The starting design is a 65-residue minibinder that lays its first helix across nuclear transport factor 2 from Stramenopiles, with a second helix adding a few contacts alongside.

The target sequence is: MSAEDVAKAFVQHYYTTFDANRAGLASLYQDVSNMSWEGTMSTGQQAIMAKLQALPPVRHEYPTIDIQPSTSGNAMIIFVQGKLQIEENPPIQFTQVFQLVAHQPGQYYIHNDVFRLQYG

The binder starts as: DDPPVNEAQYDRMHMYLVAGYVQGRKEIAADEGLSRAERRRERRRLRRLFFRLLRRLRRRRAAAQ

Folding the sequences together gives this model.
Amino acid sequence: MSAEDVAKAFVQHYYTTFDANRAGLASLYQDVSNMSWEGTMSTGQQAIMAKLQALPPVRHEYPTIDIQPSTSGNAMIIFVQGKLQIEENPPIQFTQVFQLVAHQPGQYYIHNDVFRLQYG
Amino acid sequence: DDPPVNEAQYDRMHMYLVAGYVQGRKEIAADEGLSRAERRRERRRLRRLFFRLLRRLRRRRAAAQ
């Protein structure tokens, strides 16, 4: 499975889980994980999940995905451009960057996560 | 002034504020009664209002610390 295939599957899983039952994202983050959400840092699974679970109900669309694998092959950067819709409001553009790191072959966790709303 | 807001309140209010800004941009774009110059002026006014409200919200978050 190519890095691009892995990244596409990850993104689909991430946002599908986020929208349906975001508590299920917990296993993707670890104590060493960092998330910058609109400029506020959260470190570790517990803090990151607390931030995500406080957000309102949303639906994500993620039509644009770019990937850059690491030179070592054990990590990759995933850049997402998409839209999210809070309840029945007009969709808001966002960007999100994931750095996935392999624990073991085929088993990734999110090491870095950067999210920004785009106002236009 | 306005009461402080905790992190969870801030995040939710921030997201709804952005949604309202996007809606206002759409309404200006769809208003066929505005000239090009009037449309540009209304967009600038909306942006200034949005950032003023966002700064106010951020101060409310800081006040909760």

All structures and binding effects here are computed, and only experiments could confirm them.

On the binder's first helix, M15 sits among the target's hydrophobic W37, L55, P56, L84 and I86, while V18 covers target strand residues I92, L117 and Y119. Binder E7 and D11 form salt bridges with K51 on a target helix, and binder Y16, A19, Q23 and K26 follow the target loop from E87 to P90. From the second helix, F50 and F51 reach target Y119. Every mutation is in the binder, and each variant is compared with the template, meaning the best design so far.

The first variant combines R12Y, V18G and L54V, and predicted affinity is far lower. It has no reliable placement on the target, so its new contacts are unknown. Glycine removes the side chain that covers target I92, L117 and Y119 and tends to destabilize helices, making V18G a plausible cause.

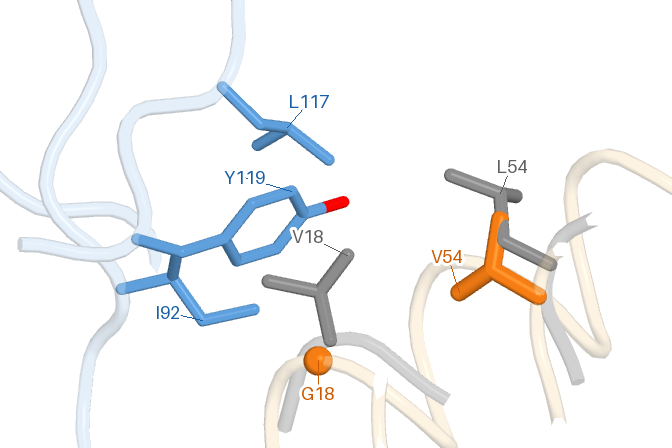
V18G and L54V are shown near target I92, L117 and Y119, with old side chains gray, new ones orange and target residues blue. Only one of the repeated predictions is pictured each time, with dashes for its possible hydrogen bonds; the text counts only contacts that most of the models share.

With V18W, Y21F and K26A, the modelled interface deteriorates sharply. Tryptophan keeps valine's partners and adds target Q118, and F21 still meets target Y119, but A26 lets go of target P90. Some contacts form elsewhere, while binder E7 loses its salt bridge and D11 leaves target W37. The bulky indole may be shifting the whole helix.

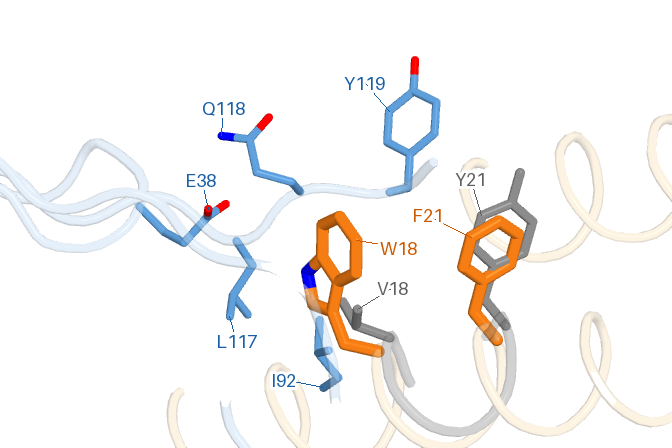
V18W and Y21F appear beside target I92, L117, Q118 and Y119.

D11L, R12V and R58W together are predicted to be very harmful. No dependable binding arrangement emerges. In the template, D11 lies against target W37 and L55 while pairing with target K51. Leucine cannot replace that charge, which may matter, although the other mutations could contribute.

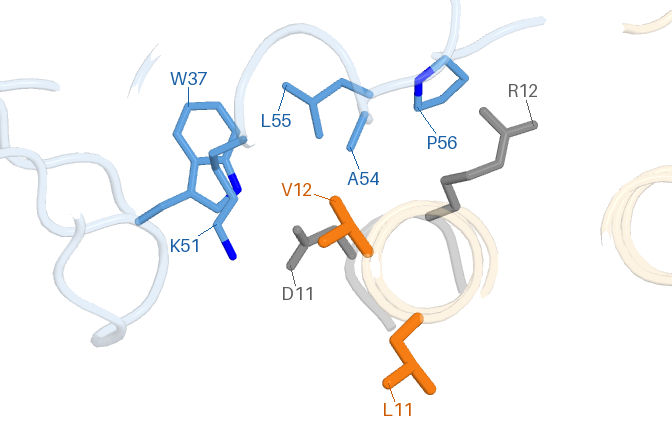
R12V and D11L are drawn with target W37, K51, A54, L55 and P56.

For H14F with A19L, the predicted effect is positive. Position 14 trades a hydrogen bond to target Y119 for packing against it, and stays on target E38. L19 reaches target I86 and I92 as well as N89, alanine's only partner. Burying more nonpolar surface may outweigh the loss of binder E7's salt bridge, though neither mutation can be credited alone. This variant becomes the template.

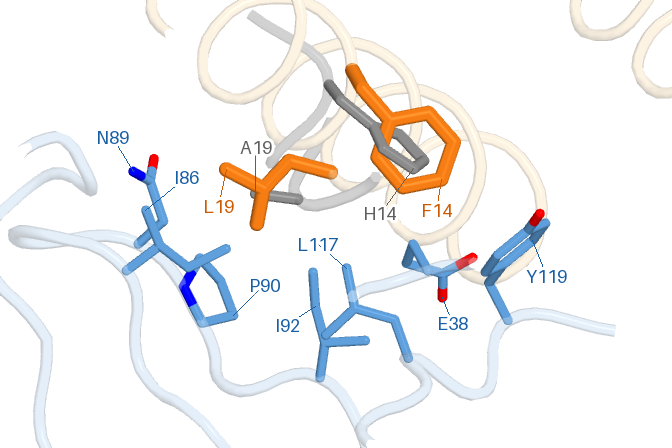
H14F and A19L are shown among target E38, I86, N89, I92 and Y119.

Y16F and Y21F each remove a hydroxyl, and predicted affinity is lower. Binder Y16 hydrogen-bonds to target E87 and N89, whereas F16 only grazes them. Position 21 rests on target Y119 with either ring, so the lost bonds to the loop are the likelier explanation.

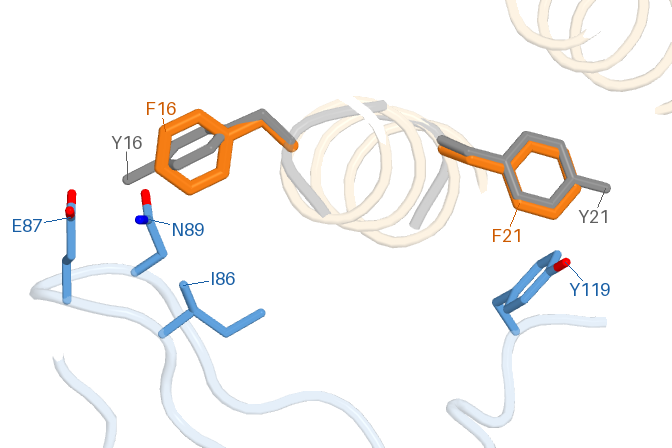
Y16F and Y21F appear with target I86, E87, N89 and Y119.

Pairing F14K with V18I makes the modelled interface deteriorate. The lysine gains a salt bridge and a backbone hydrogen bond with target E38, but leaves target Y119 and approaches the target's positively charged R116. I18 loses valine's contact with target I92. Repulsion and poorer packing may cost more than the new bonds return.

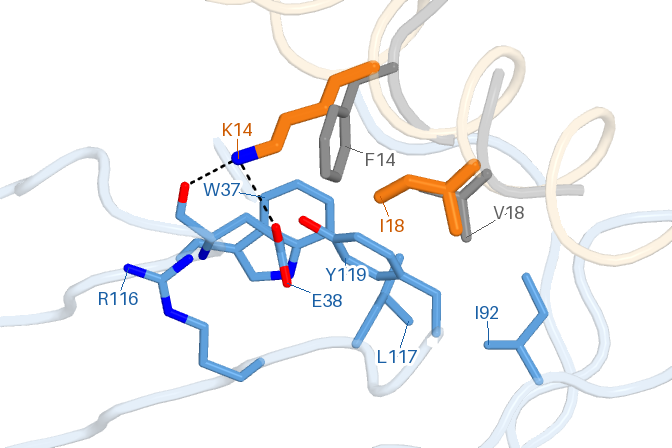
V18I and F14K are drawn near target E38, I92, R116, L117 and Y119.

The predicted effect of F14H, R25K and R61K is strongly negative. Histidine keeps target E38 but loses Y119. K25 gains a hydrogen bond to the backbone of target Y119, and K61 preserves the one to target T40. Reduced packing at position 14 is a candidate cause, but these modest changes hardly explain so large a drop.

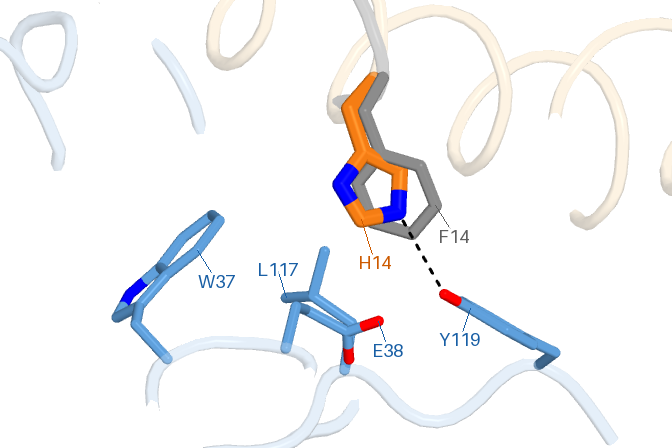
F14H is shown beside target W37, E38, L117 and Y119.

When R12E, F14A and Y21N go in together, predicted affinity is much lower. The binder can no longer be placed with any certainty. Two rings that lie against target Y119 are gone, and the arginine that pairs with target E87 becomes a like charge, so several causes are possible.

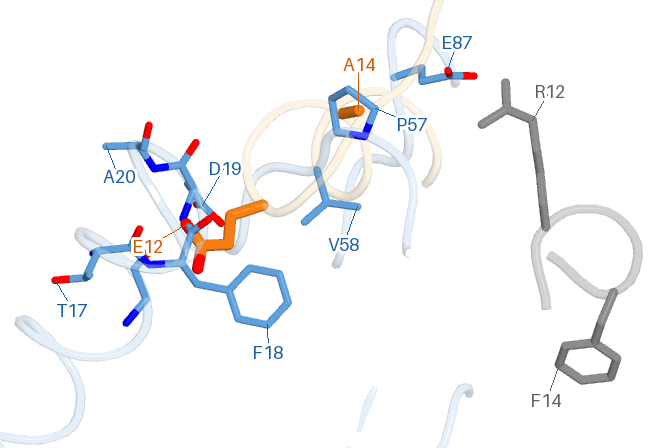
F14A and R12E are shown with the variant laid onto the template's pose, alongside target residues including F18, P57, V58 and E87.

Next come E7Q, D11H and F50I, which are predicted to be severely harmful. The resulting pose is too uncertain to read. Both acids near target K51 disappear, and since E7 hardly reaches it in this template, losing D11's salt bridge probably matters more. F50I also removes a ring from beside target Y119.

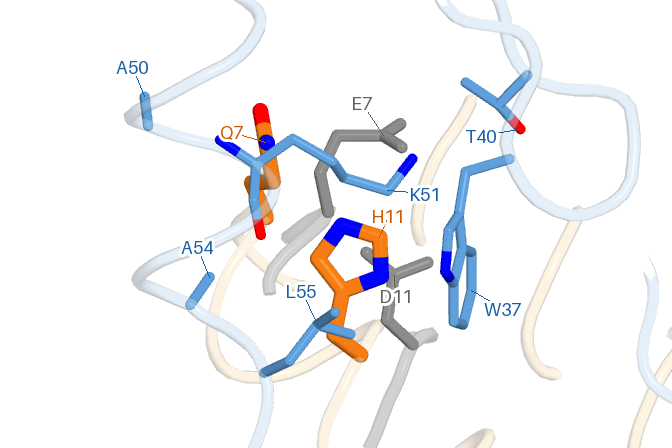
D11H and E7Q appear near target W37, T40, K51 and L55.

With L19A, R25K and A64G, the modelled interface improves. A19 touches only target N89 again, while binder M15 regains target L55 and binder Y16 settles on target P56 and I86. K25 hydrogen-bonds to the backbone of target Y119, a residue the arginine only brushes, and position 64 has no lasting contact either way. The smaller alanine may let the helix seat better, or the new bond may help. All three mutations pass into the template.

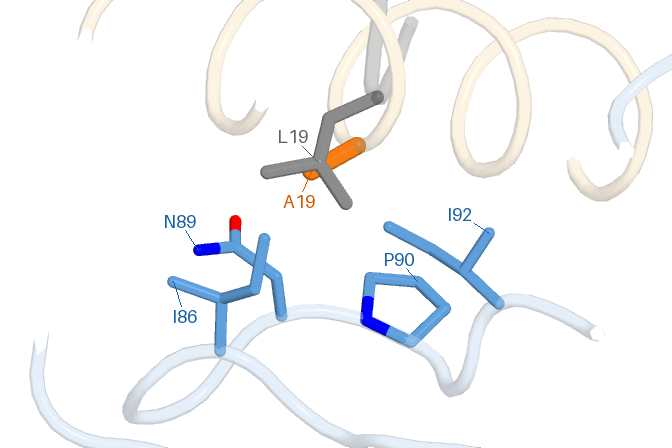
L19A is drawn with target I86, N89, P90 and I92.

F14H with Q23R has a negative predicted effect. In this template F14 touches target W37, E38, L117 and Y119, and histidine retains only E38. R23 stays on target P90 and adds a hydrogen bond to target N89, apparently too little to offset the lost packing.

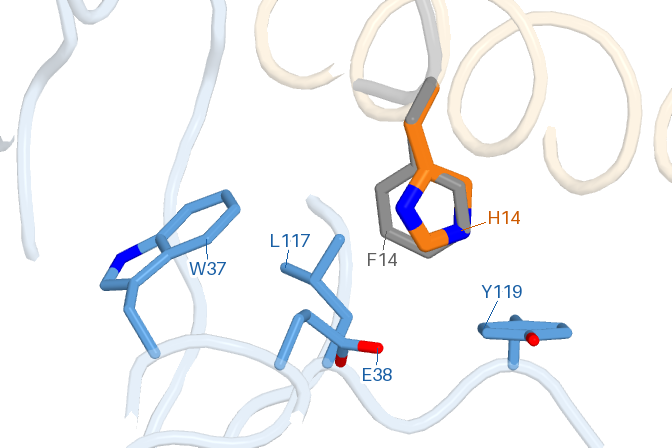
F14H appears among target W37, E38, L117 and Y119.

Combining F14R with Q23R gives lower predicted affinity. R14 forms a salt bridge with target E38 and a hydrogen bond to target Y119, but gives up the target's W37 and L117, while R23 behaves as before. As with lysine, polar bonds seem a poor exchange for the phenyl ring, though a cost from Q23R cannot be excluded.

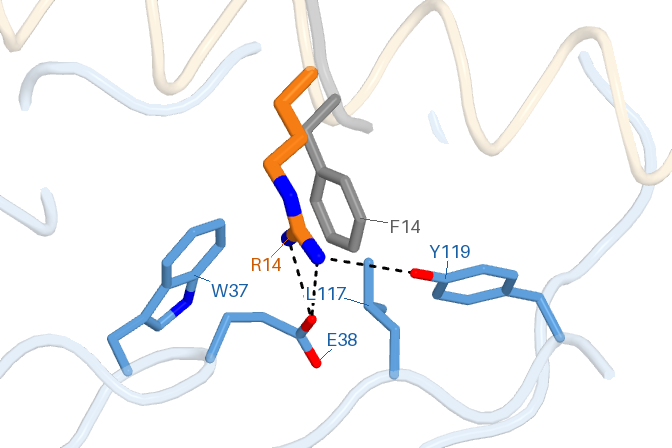
F14R is shown with target W37, E38, L117 and Y119.

Q23K, F51R and R61Y are jointly predicted to be helpful. K23 lies on target P90 as glutamine does. Binder R51 gives up phenylalanine's contact with target Y119, and Y61 loses a marginal one with target T40. The gains appear elsewhere: binder E7 pairs with target K51 again, and binder R12 packs against target A54 and P56. The mutated residues' own contacts do not explain the benefit, which may be indirect. The template takes on all three.

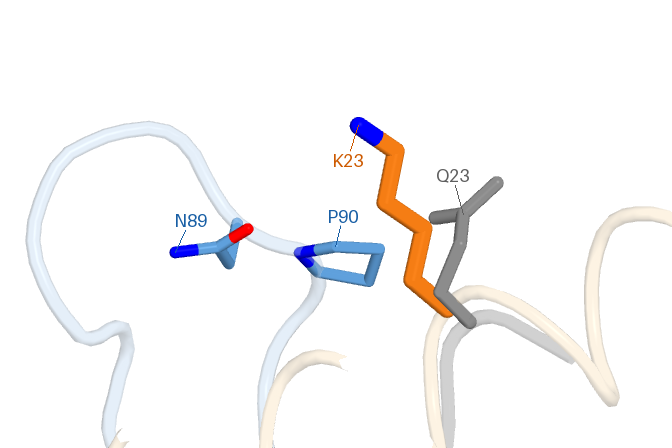
Q23K is drawn beside target N89 and P90.

Under E7D, R12E and F50W, the modelled interface deteriorates badly. D7 loses the salt bridge to target K51, presumably because aspartate is one methylene shorter. E12 keeps target P56 but loses the packing and backbone hydrogen bond at target A54. W50 still meets target Y119, which points toward the first-helix mutations.

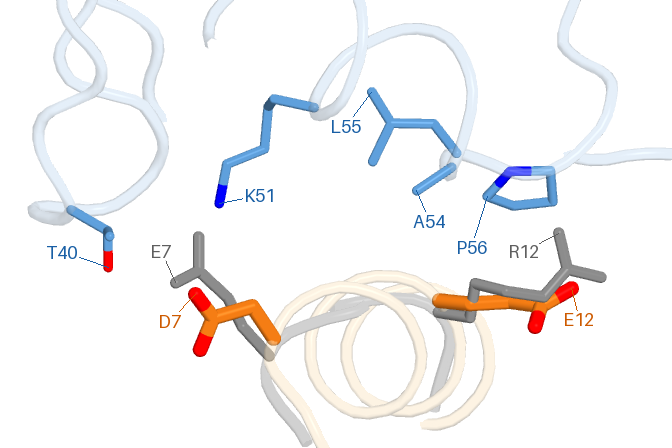
R12E and E7D appear with target K51, A54, L55 and P56.

For E7K plus M15E, predicted affinity is far lower. No trustworthy pose is found. Judging from the template, K7 would face the like charge of target K51, and E15 would bury a carboxylate among target W37, L55, P56 and I86. Either could be costly.

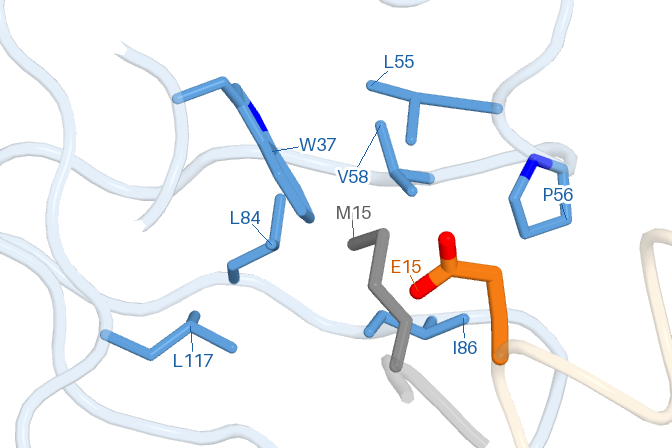
M15E is shown among target W37, L55, P56, L84 and I86.

M15Y with F50W is predicted to be harmful. Tyrosine keeps methionine's partners and adds target V58 and L117, while W50 remains on target Y119, so lost contacts are not the explanation. A rigid ring with a hydroxyl may suit this hydrophobic pocket less than flexible methionine, or F50W may carry its own cost.

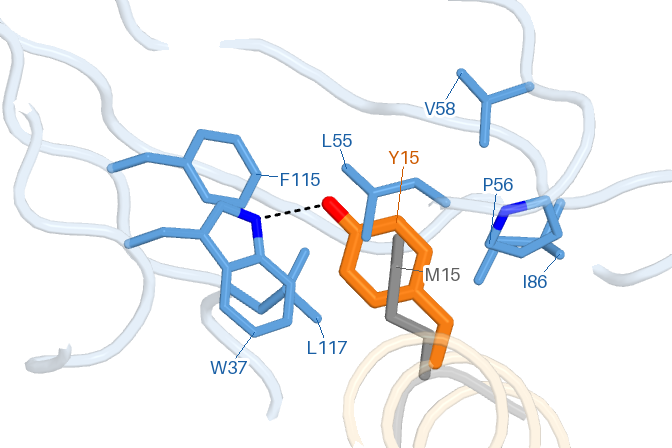
M15Y is drawn with target W37, L55, P56, V58, I86 and L117.

The best design overall carries H14F, Q23K, R25K, F51R, R61Y and A64G. Its interface is modelled with confidence, and its predicted affinity is far higher than the starting design's.

Its sequence is: DDPPVNEAQYDRMFMYLVAGYVKGKKEIAADEGLSRAERRRERRRLRRLFRRLLRRLRRRYAAGQ

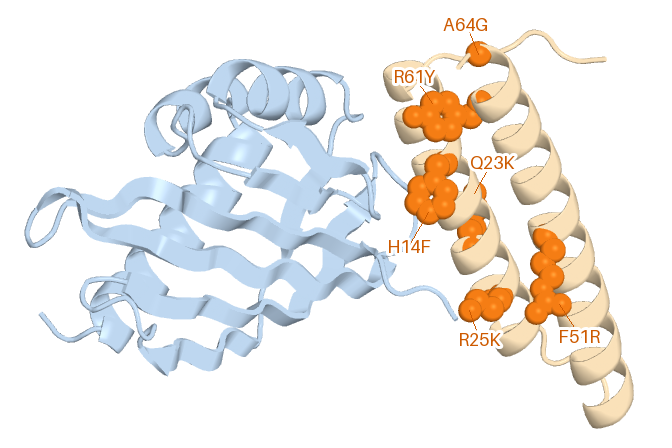
The whole final complex shows the target in pale blue and the binder in pale orange, with side chains that differ from the start as orange spheres.

The predictions favor a binder whose first helix carries the interface through a closely fitted nonpolar center, though mutations always come in groups, so each preference is an inference. That center has phenylalanine at 14 against target W37, E38 and Y119, methionine at 15 in the pocket lined by target W37, L55, P56 and I86, and valine at 18 over target I92, L117 and Y119. Alanine suffices at 19, and binder Y21 and F50 supply rings beside target Y119.

Around it, they favor glutamate at 7 and aspartate at 11 for target K51, arginine at 12 for target A54 and P56, tyrosine at 16 for a hydrogen bond to target E87, and lysine at 25 for the backbone of target Y119. Lysines at 23 and 26 lie along target P90. They argue against removing the acids that face target K51, putting an acid at 12 or 15, placing polar or charged side chains at 14, and changing the size of 18. Extra bulk at 15 or 18 can add contacts while predicted affinity still falls.